The target is a YopX protein domain-containing protein: MEGFDFFDLAAKESREPETRELPRRILFRGKLKSGEWASGNLNVGSKGICIIRPGKNVVGKYGRVNPETVGQATGILDKRARDIFEGDILKIHHKTPLPVGLAVVKYDKKRSAFRAFPVDRPWYACQIAYPDEIVGNIYDDPDLLKQGEDTQK

The starting antibody Fv, with heavy (HC) and light (LC) chains each numbered sequentially: VH: QVQLVQSGAEVKKPGASVKVSCKASGYTFTGFYLHWVRQAPGQGLEWIGYINPKDGAAYYNQKFKNRVTMTRDTSTSTAYMELSRLRSEDTAVYYCARYVGYFLGLLYYFDIWGQGTTLTVSS VL: DIQMTQSPSSLSASVGDRVTITCKASQSVSFYGANLLNWYQQKPGKAPKLLIYAASKLQSGVPSRFSGSGSGTDFTLTISPVQAEDFATYYCQQVHSDPYTFGAGTKLELK

Predicted starting complex, target first:
């Protein structure tokens, strides 16, 4: 039984460059105790502690974050070339079958994709697309999630 | 006090049009969608559609799409529903209702209703 | 369209009784764990009044003798104990999908 593995040799030669770019942007954010946003690589410990660590070519804040604020970048940029994250609030600018105002970015388990859920009628989720515009997020801008002034339930 | 006050009863012939008004008071008119619902005599409630008073965008139940138009005047805090090519089957009480929504709780309902406008369509 | 089937269409009760009204949706009205189902009361010649939203949450100013339960497709409104002012027609409503639809109503009458 001889086992010269051409795959292993070719893989080493083609895959060893340390600078290979990922097929899409993989990035996480979370809110530090200071209230500032950290972004980078996510580490989730056995006790559920969430840490944002430095990512390759990612400049920003790092450290322990509130787990409830953790979100993944969708891989899509907004109108201003900013990463659209899970939990962002978008103004929808691309054409849709129905009028859509503000929408929340969430992972849609039924579609296995990040989608935009309209604040007023979330059952009409739509795609996230350029040139949609980040106008806030669910953590910093909760007032954008309400229909109606001063309504509390 | 928050309220919706509608225009008075209407009597129309088949083929005519009617325009019902709904005046809001006691709250920020542009902050809530207004929906229209009707109730034929002895029947249940039927949803017609809604308008966003902030920008005037409207969405209609497909059953009425070719015959209904919803508008508003923000300077008078008044919404309007116009139904055209009237039939005897359009005889009903027409209500406007304030739509409340809160995304985080997924809470969506009609909390305040107008008193209703009776439309009679007869030859 | 989501059809909403209420039963019974009418019932008679005495003051002090416990009554249960059911509402069945032709497909689920649940969205991410929330039940997009409301209950309204309507007295003759009056507009509907909101009682219950999100299947089980009581509207402000509504007496605690009203309660709602259920999920998915099957929902109930319970009135216990029935009071004289509760004789009216009750409607369920789904707000899960356009067009928003109501049940045909349940008329509660004094026995």
């Amino acid at each position: 039984m001889e086992g010269f593995d051409f795959f292993d040799l070719a893989a080493k030669e083609s895959r060893e460059p340390e600078t290979r770019e990922l097929p899409r942007r993989i990035l996480f954010r979370g809110k530090l105790k200071s209230g500032e946003w950290a972004s980078g690589n996510l580490n989730v410990g056995s006790k559920g502690i969430c840490i944002i660590r430095p990512g390759k070519n990612v400049v920003g804040k790092y450290g322990r974050v509130n787990p409830e604020t953790v979100g993944q970048a969708t891989g899509i940029l907004d109108k201003r070339a900013r990463d659209i994250f899970e939990g962002d609030i978008l103004k929808i600018h691309h054409k849709t079958p129905l009028p859509v105002g503000l929408a929340v970015v969430k992972y849609d388990k039924k579609r296995s994709a990040f989608r935009a859920f309209p604040v007023d009628r979330p059952w009409y989720a739509c795609q996230i697309a350029y040139p949609d515009e980040i106008v806030g997020n669910i953590y910093d801008d909760p007032d954008l999630l309400k229909q109606g002034e001063d309504t509390q339930k | 006090q928050v309220q919706l006050v509608q225009s008075g009863a209407e009597v129309k012939k088949p083929g005519a049009s009617v325009k019902v008004s709904c005046k809001a008071s006691g709250y920020t008119f542009t902050g809530f969608y207004l929906h229209w619902v009707r109730q034929a005599p002895g029947q249940g409630l039927e949803w017609i559609g809604y308008i966003n008073p902030k920008d005037g965008a409207a969405y209609y139940n497909q059953k009425f799409k070719n015959r209904v138009t919803m508008t508003r005047d923000t300077s008078t805090s008044t919404a309007y529903m116009e139904l055209s090519r009237l039939r005897s089957e359009d005889t009903a009480v027409y209500y406007c209702a304030r739509y409340v929504g809160y995304f985080l709780g997924l809470l969506y309902y009609f909390d305040i209703w107008g008193q209703g406008t009776t439309l009679t369509v007869s030859s | 369209d989501i059809q909403m089937t209420q039963s019974p269409s009418s019932l008679s009760a005495s003051v002090g009784d416990r009554v249960t009204i059911t509402c069945k949706a032709s497909q689920s009205v649940s969205f991410y764990g929330a039940n997009l189902l409301n209950w309204y009361q309507q007295k003759p010649g009056k507009a509907p009044k909101l009682l219950i939203y999100a299947a089980s949450k009581l509207q402000s100013g509504v007496p605690s003798r009203f309660s709602g339960s259920g999920s998915g497709t099957d929902f109930t409104l319970t009135i216990s104990p029935v009071q004289a002012e509760d004789f009216a027609t009750y409607y369920c409503q789904q707000v899960h999908s356009d067009p928003y639809t109501f049940g045909a109503g349940t008329k509660l009458e004094l026995k």

All structures and outcomes here are computed predictions, and none has been confirmed by experiment.

Problem: Does HC F32Y + LC H96F + LC Y100F make a better binder than the starting design?

Solution: No, it is predicted to be poorer, so the start remains the working design. The substituted positions keep their contacts and explain little. The cost may be indirect: LC Tyr32 loses its hydrogen bond to target Asp108, and HC Tyr108 its packing against target Trp123.

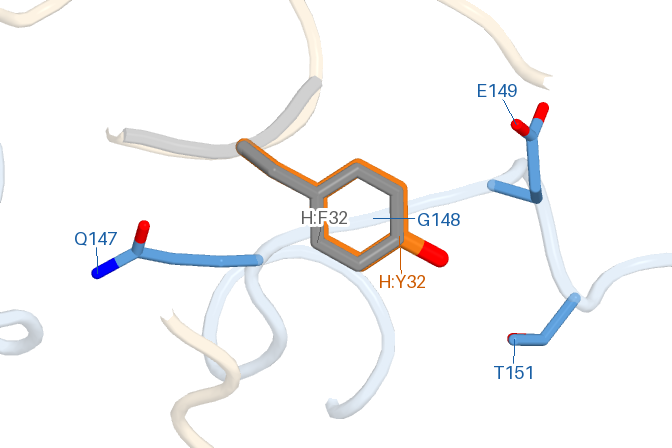
HC F32Y near target Gln147 and Gly148, with the old side chain gray, the new orange and target residues blue. Here and below, any dashes link polar atoms that lie close in one sampled model; the text counts only contacts that most of the models share.

Problem: Is binding diminished in the HC F32Y + HC G101F + LC Y32E mutant?

Solution: No, predicted binding is enhanced, and this becomes the working design. HC Gly101 offered only a backbone hydrogen bond to target Gln147; phenylalanine still bonds there and adds packing against target Val119, Asp120, Lys146 and Gln147. Filling that space plausibly outweighs losing LC Tyr32's contacts, though no change is tested alone.

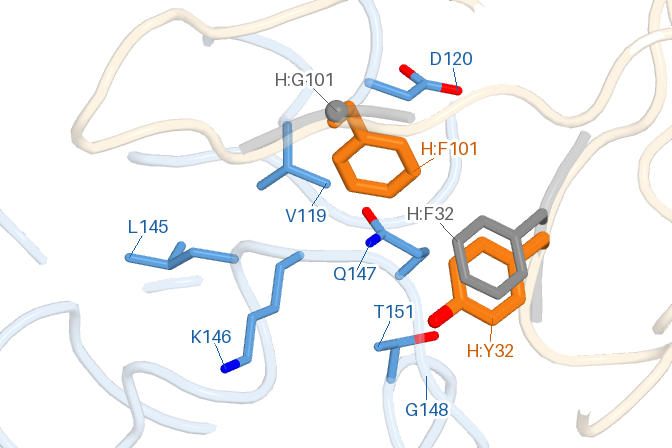
HC G101F + HC F32Y near target Val119, Asp120 and Gln147.

Problem: Would HC F103D + LC F31S bind better or worse than the working design?

Solution: Far worse in the prediction, with no reliable placement on the target. HC Phe103 lay against a largely hydrophobic target patch including Val104, Phe117 and Leu145, while LC Phe31 covered target Phe117, Pro122 and Trp123. Small polar side chains probably cannot replace those rings.

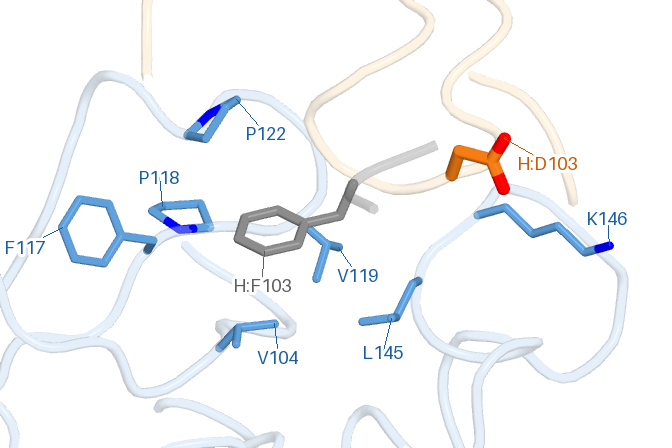
HC F103D, overlaid on the earlier pose, near target Val104, Phe117 and Leu145.

Problem: Does HC K54D + HC V100K + HC L104Y make the association less stable?

Solution: Yes, the modelled association is less stable. HC Lys100 gains a hydrogen bond to target Gly148, but HC Gly31 and HC Phe101 lose backbone bonds nearby. HC Tyr104 only grazes target Leu145, suggesting leucine fits better. HC position 54 has no steady contact either way.

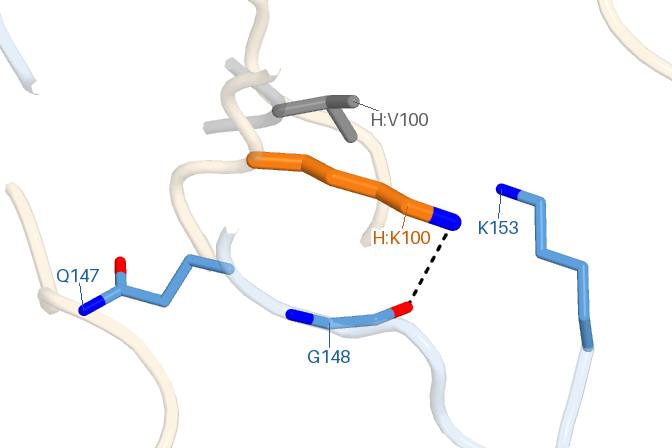
HC V100K near target Gln147 and Gly148.

Problem: Would HC Y99Q + HC F101M + LC E32P count as affinity-maturing?

Solution: No, predicted affinity erodes sharply, and the mutant's position is uncertain. It removes HC Tyr99, which hydrogen-bonded to target Asp120's backbone, and the well-packed HC Phe101 ring. Proline may also distort the LC loop.

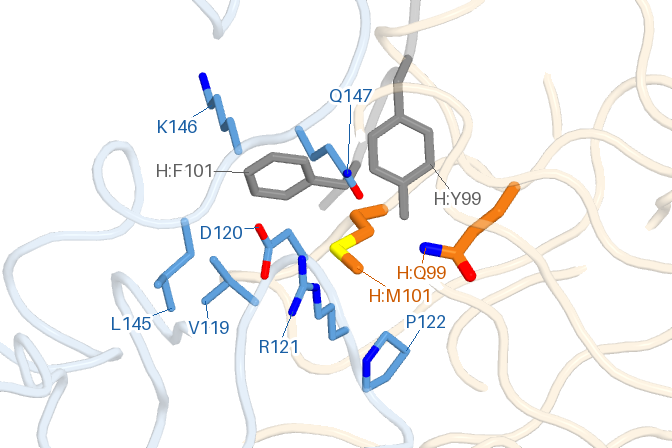
HC F101M + HC Y99Q near target Val119, Asp120 and Gln147.

Problem: Does HC Y33K + HC F101Q leave binding intact?

Solution: No, computed binding is severely impaired. HC Lys33 forms a salt bridge with target Asp120, replacing tyrosine's hydrogen bond and packing. HC Gln101 loses target Val119 and Lys146, and HC Tyr99's hydrogen bond disappears. A charge pair apparently cannot offset these losses.

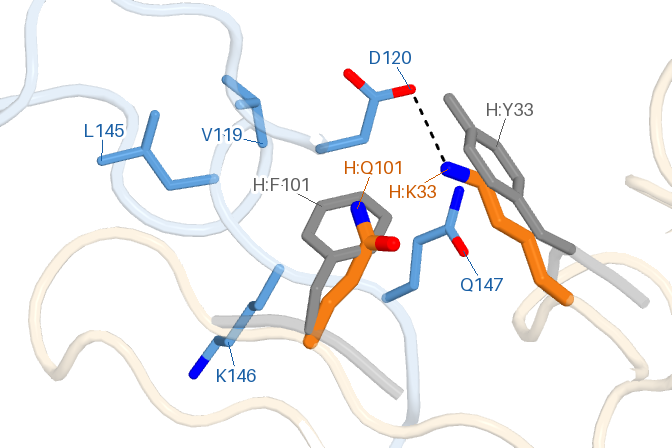
HC F101Q + HC Y33K near target Asp120, Lys146 and Gln147.

Problem: Is the HC Y50R + HC Y108G mutant a better binder than the working design?

Solution: No, it is predicted to be much poorer, with no dependable bound structure. Glycine removes HC Tyr108's hydrogen bond to target Val119's backbone and its packing against target Asp120 and Pro122. HC Tyr50 bonded to target Arg121, which another arginine might repel.

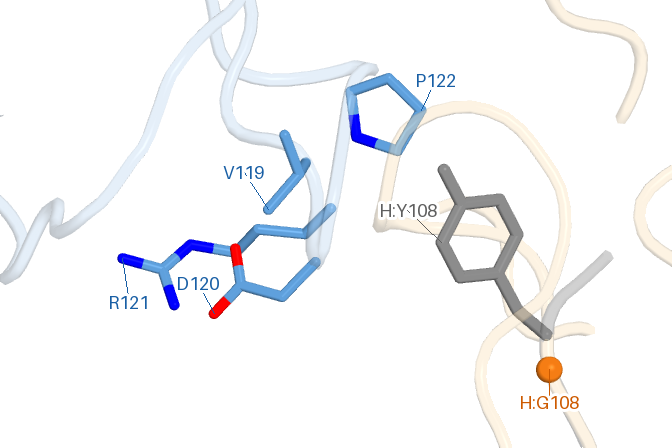
HC Y108G, overlaid on the earlier pose, near target Val119 through Pro122.

Problem: Is binding diminished by HC Y59L + HC Y108H + LC Y100W?

Solution: Yes, modelled binding is greatly diminished. HC His108 meets target Trp123 but loses tyrosine's bond to target Val119, perhaps because it is shorter. HC Leu59 and LC Trp100 also give up packing against target Leu98 and Trp123, respectively.

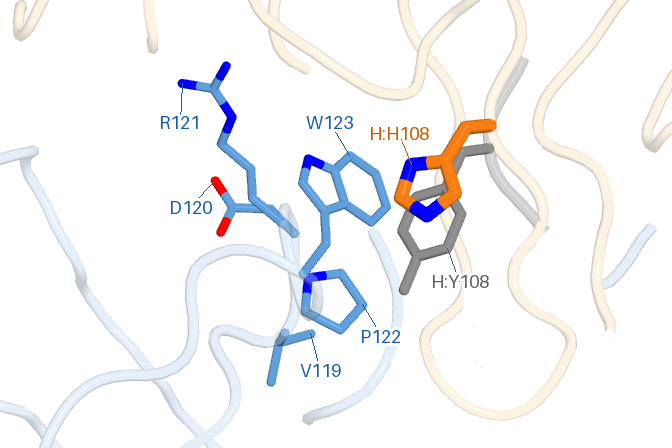
HC Y108H near target Val119, Pro122 and Trp123.

Problem: Would HC Y102N + LC H96G + LC S97G bind better or worse than the working design?

Solution: Better, by prediction, and all three changes are carried forward. HC Asn102 keeps target Lys146 but loses target Leu145, while both LC positions still only brush target Trp123. Hydrogen bonds rearrange around target Gln147 and Gly148, but the contacts do not clearly explain the gain.

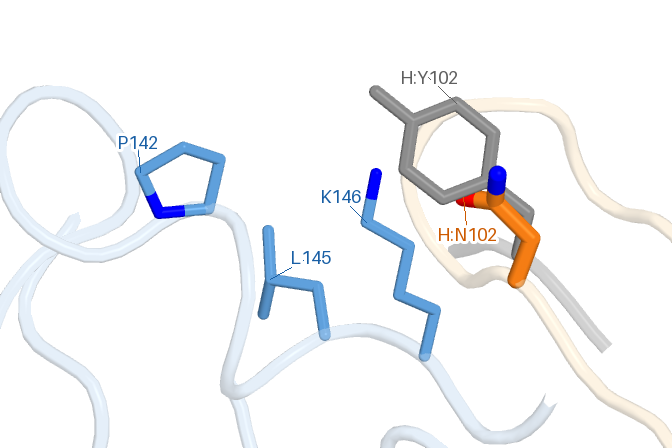
HC Y102N near target Leu145 and Lys146.

Problem: Does HC Y59F + HC Y99R + HC Y108K destabilize the association?

Solution: Yes, predicted stability drops steeply, and no trustworthy arrangement emerges. HC Tyr99 and HC Tyr108 bonded to the backbones of target Asp120 and Val119. Flexible, positive side chains seem poor substitutes, even beside an aspartate, though HC Tyr59's lost hydroxyl could also matter.

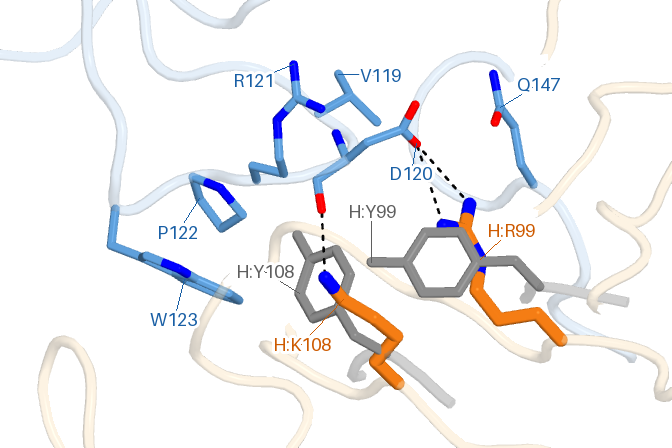
HC Y108K + HC Y99R near target Val119, Asp120 and Arg121.

Problem: Would HC D55Y + HC G105K be considered affinity-maturing?

Solution: Yes, predicted affinity improves, and this becomes the working design. Neither position had a steady contact before. Now HC Tyr55 rests against target Lys91 and Val100, and HC Lys105 forms a salt bridge with target Asp150. Either or both may help by widening the interface.

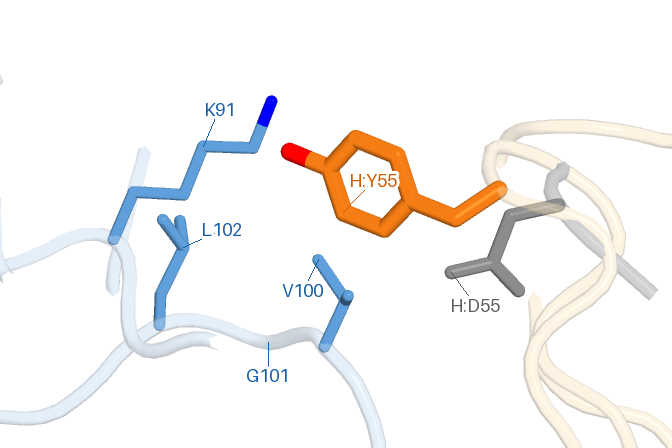
HC D55Y near target Lys91 and Val100.

Problem: Does binding stay intact with HC Y99E + HC F103M?

Solution: No, it is expected to suffer badly. HC Glu99 loses the bond to target Asp120's backbone and may be repelled by that residue's charge. HC Met103 retains much of the hydrophobic patch but loses target Lys106 and Pro118.

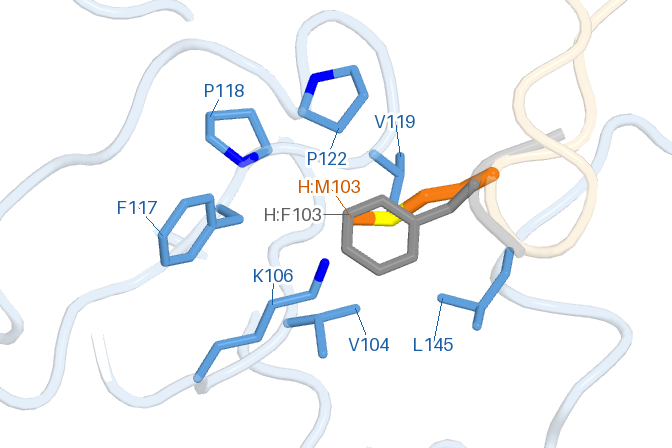
HC F103M near target Val104, Lys106 and Pro118.

Problem: Does HC Y32R + HC A58T + LC Y100F give a better binder than the working design?

Solution: No, they are predicted to be on par, so the working design stays. HC Arg32 preserves packing against target Gln147 and Gly148, and HC position 58 still only skims target Pro99. LC Phe100 loses target Trp123 but keeps target Arg121, which may suffice.

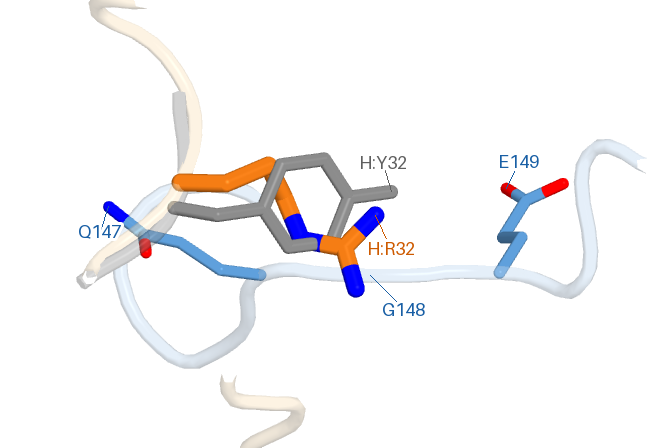
HC Y32R near target Gln147 and Gly148.

Problem: Is binding diminished in the HC Y55W + HC F103W mutant?

Solution: No, computed binding is about the same, and the changes are not kept. HC Trp55 adds target Gly101 and Leu102. HC Trp103 gains target Ile138 but loses target Lys106, Phe117, Pro118 and Pro122. The larger rings' gains and losses may cancel.

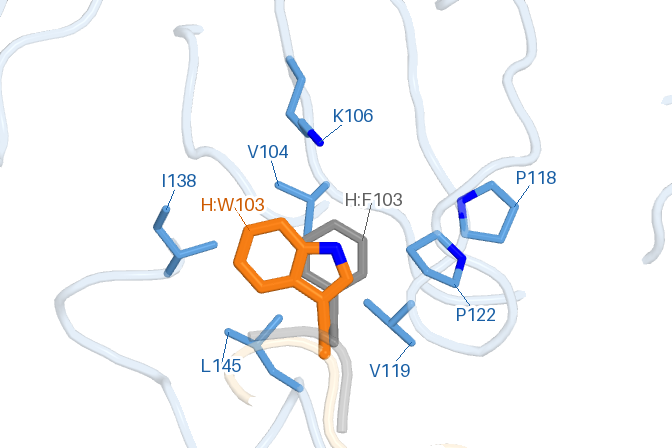
HC F103W near target Val104, Ile138 and Leu145.

Problem: Would HC V100A + LC K57P + LC G96D bind better or worse than the working design?

Solution: Worse, according to the prediction. The smaller HC Ala100 loses valine's packing against target Gly148, and HC Tyr50 loses contacts with target Asp120 and Arg121. Both LC positions are marginal before and after, so any harm from them is probably indirect.

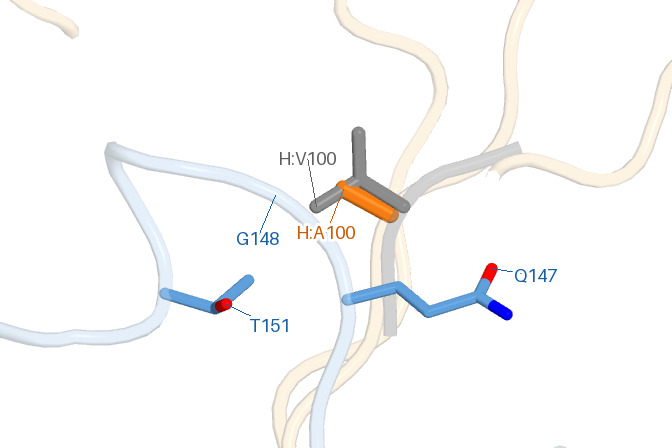
HC V100A near target Gln147, Gly148 and Thr151.

The best design, predicted to bind far better than the start, carries HC F32Y + HC D55Y + HC G101F + HC Y102N + HC G105K + LC Y32E + LC H96G + LC S97G: VH: QVQLVQSGAEVKKPGASVKVSCKASGYTFTGYYLHWVRQAPGQGLEWIGYINPKYGAAYYNQKFKNRVTMTRDTSTSTAYMELSRLRSEDTAVYYCARYVFNFLKLLYYFDIWGQGTTLTVSS VL: DIQMTQSPSSLSASVGDRVTITCKASQSVSFEGANLLNWYQQKPGKAPKLLIYAASKLQSGVPSRFSGSGSGTDFTLTISPVQAEDFATYYCQQVGGDPYTFGAGTKLELK

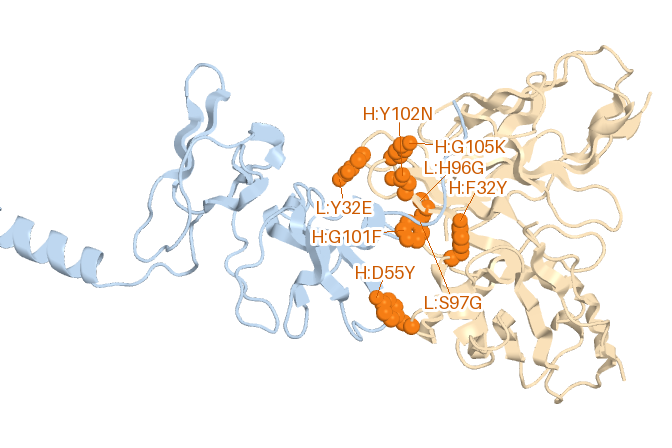
The final complex, with the target pale blue, the binder pale orange and changed side chains as orange spheres.

The predictions favor an aromatic core: HC Phe103 on the target's Val104, Phe117 and Leu145 patch, HC Phe101 spanning target Val119 and Gln147, and LC Phe31 against target Pro122 and Trp123. They also favor tyrosines at HC 33, 50, 99 and 108, which hydrogen-bond to the target's Val119 to Arg121 stretch. At the edges, they favor an aromatic residue at HC 55 and complementary charges, with HC Lys105 facing target Asp150 and LC Glu32 facing target Lys106.

Because changes always come in groups, individual preferences remain inferences. The clearest thing to avoid is replacing core rings or those tyrosines with small, charged or flexible side chains: every mutant that does so is predicted to bind far worse.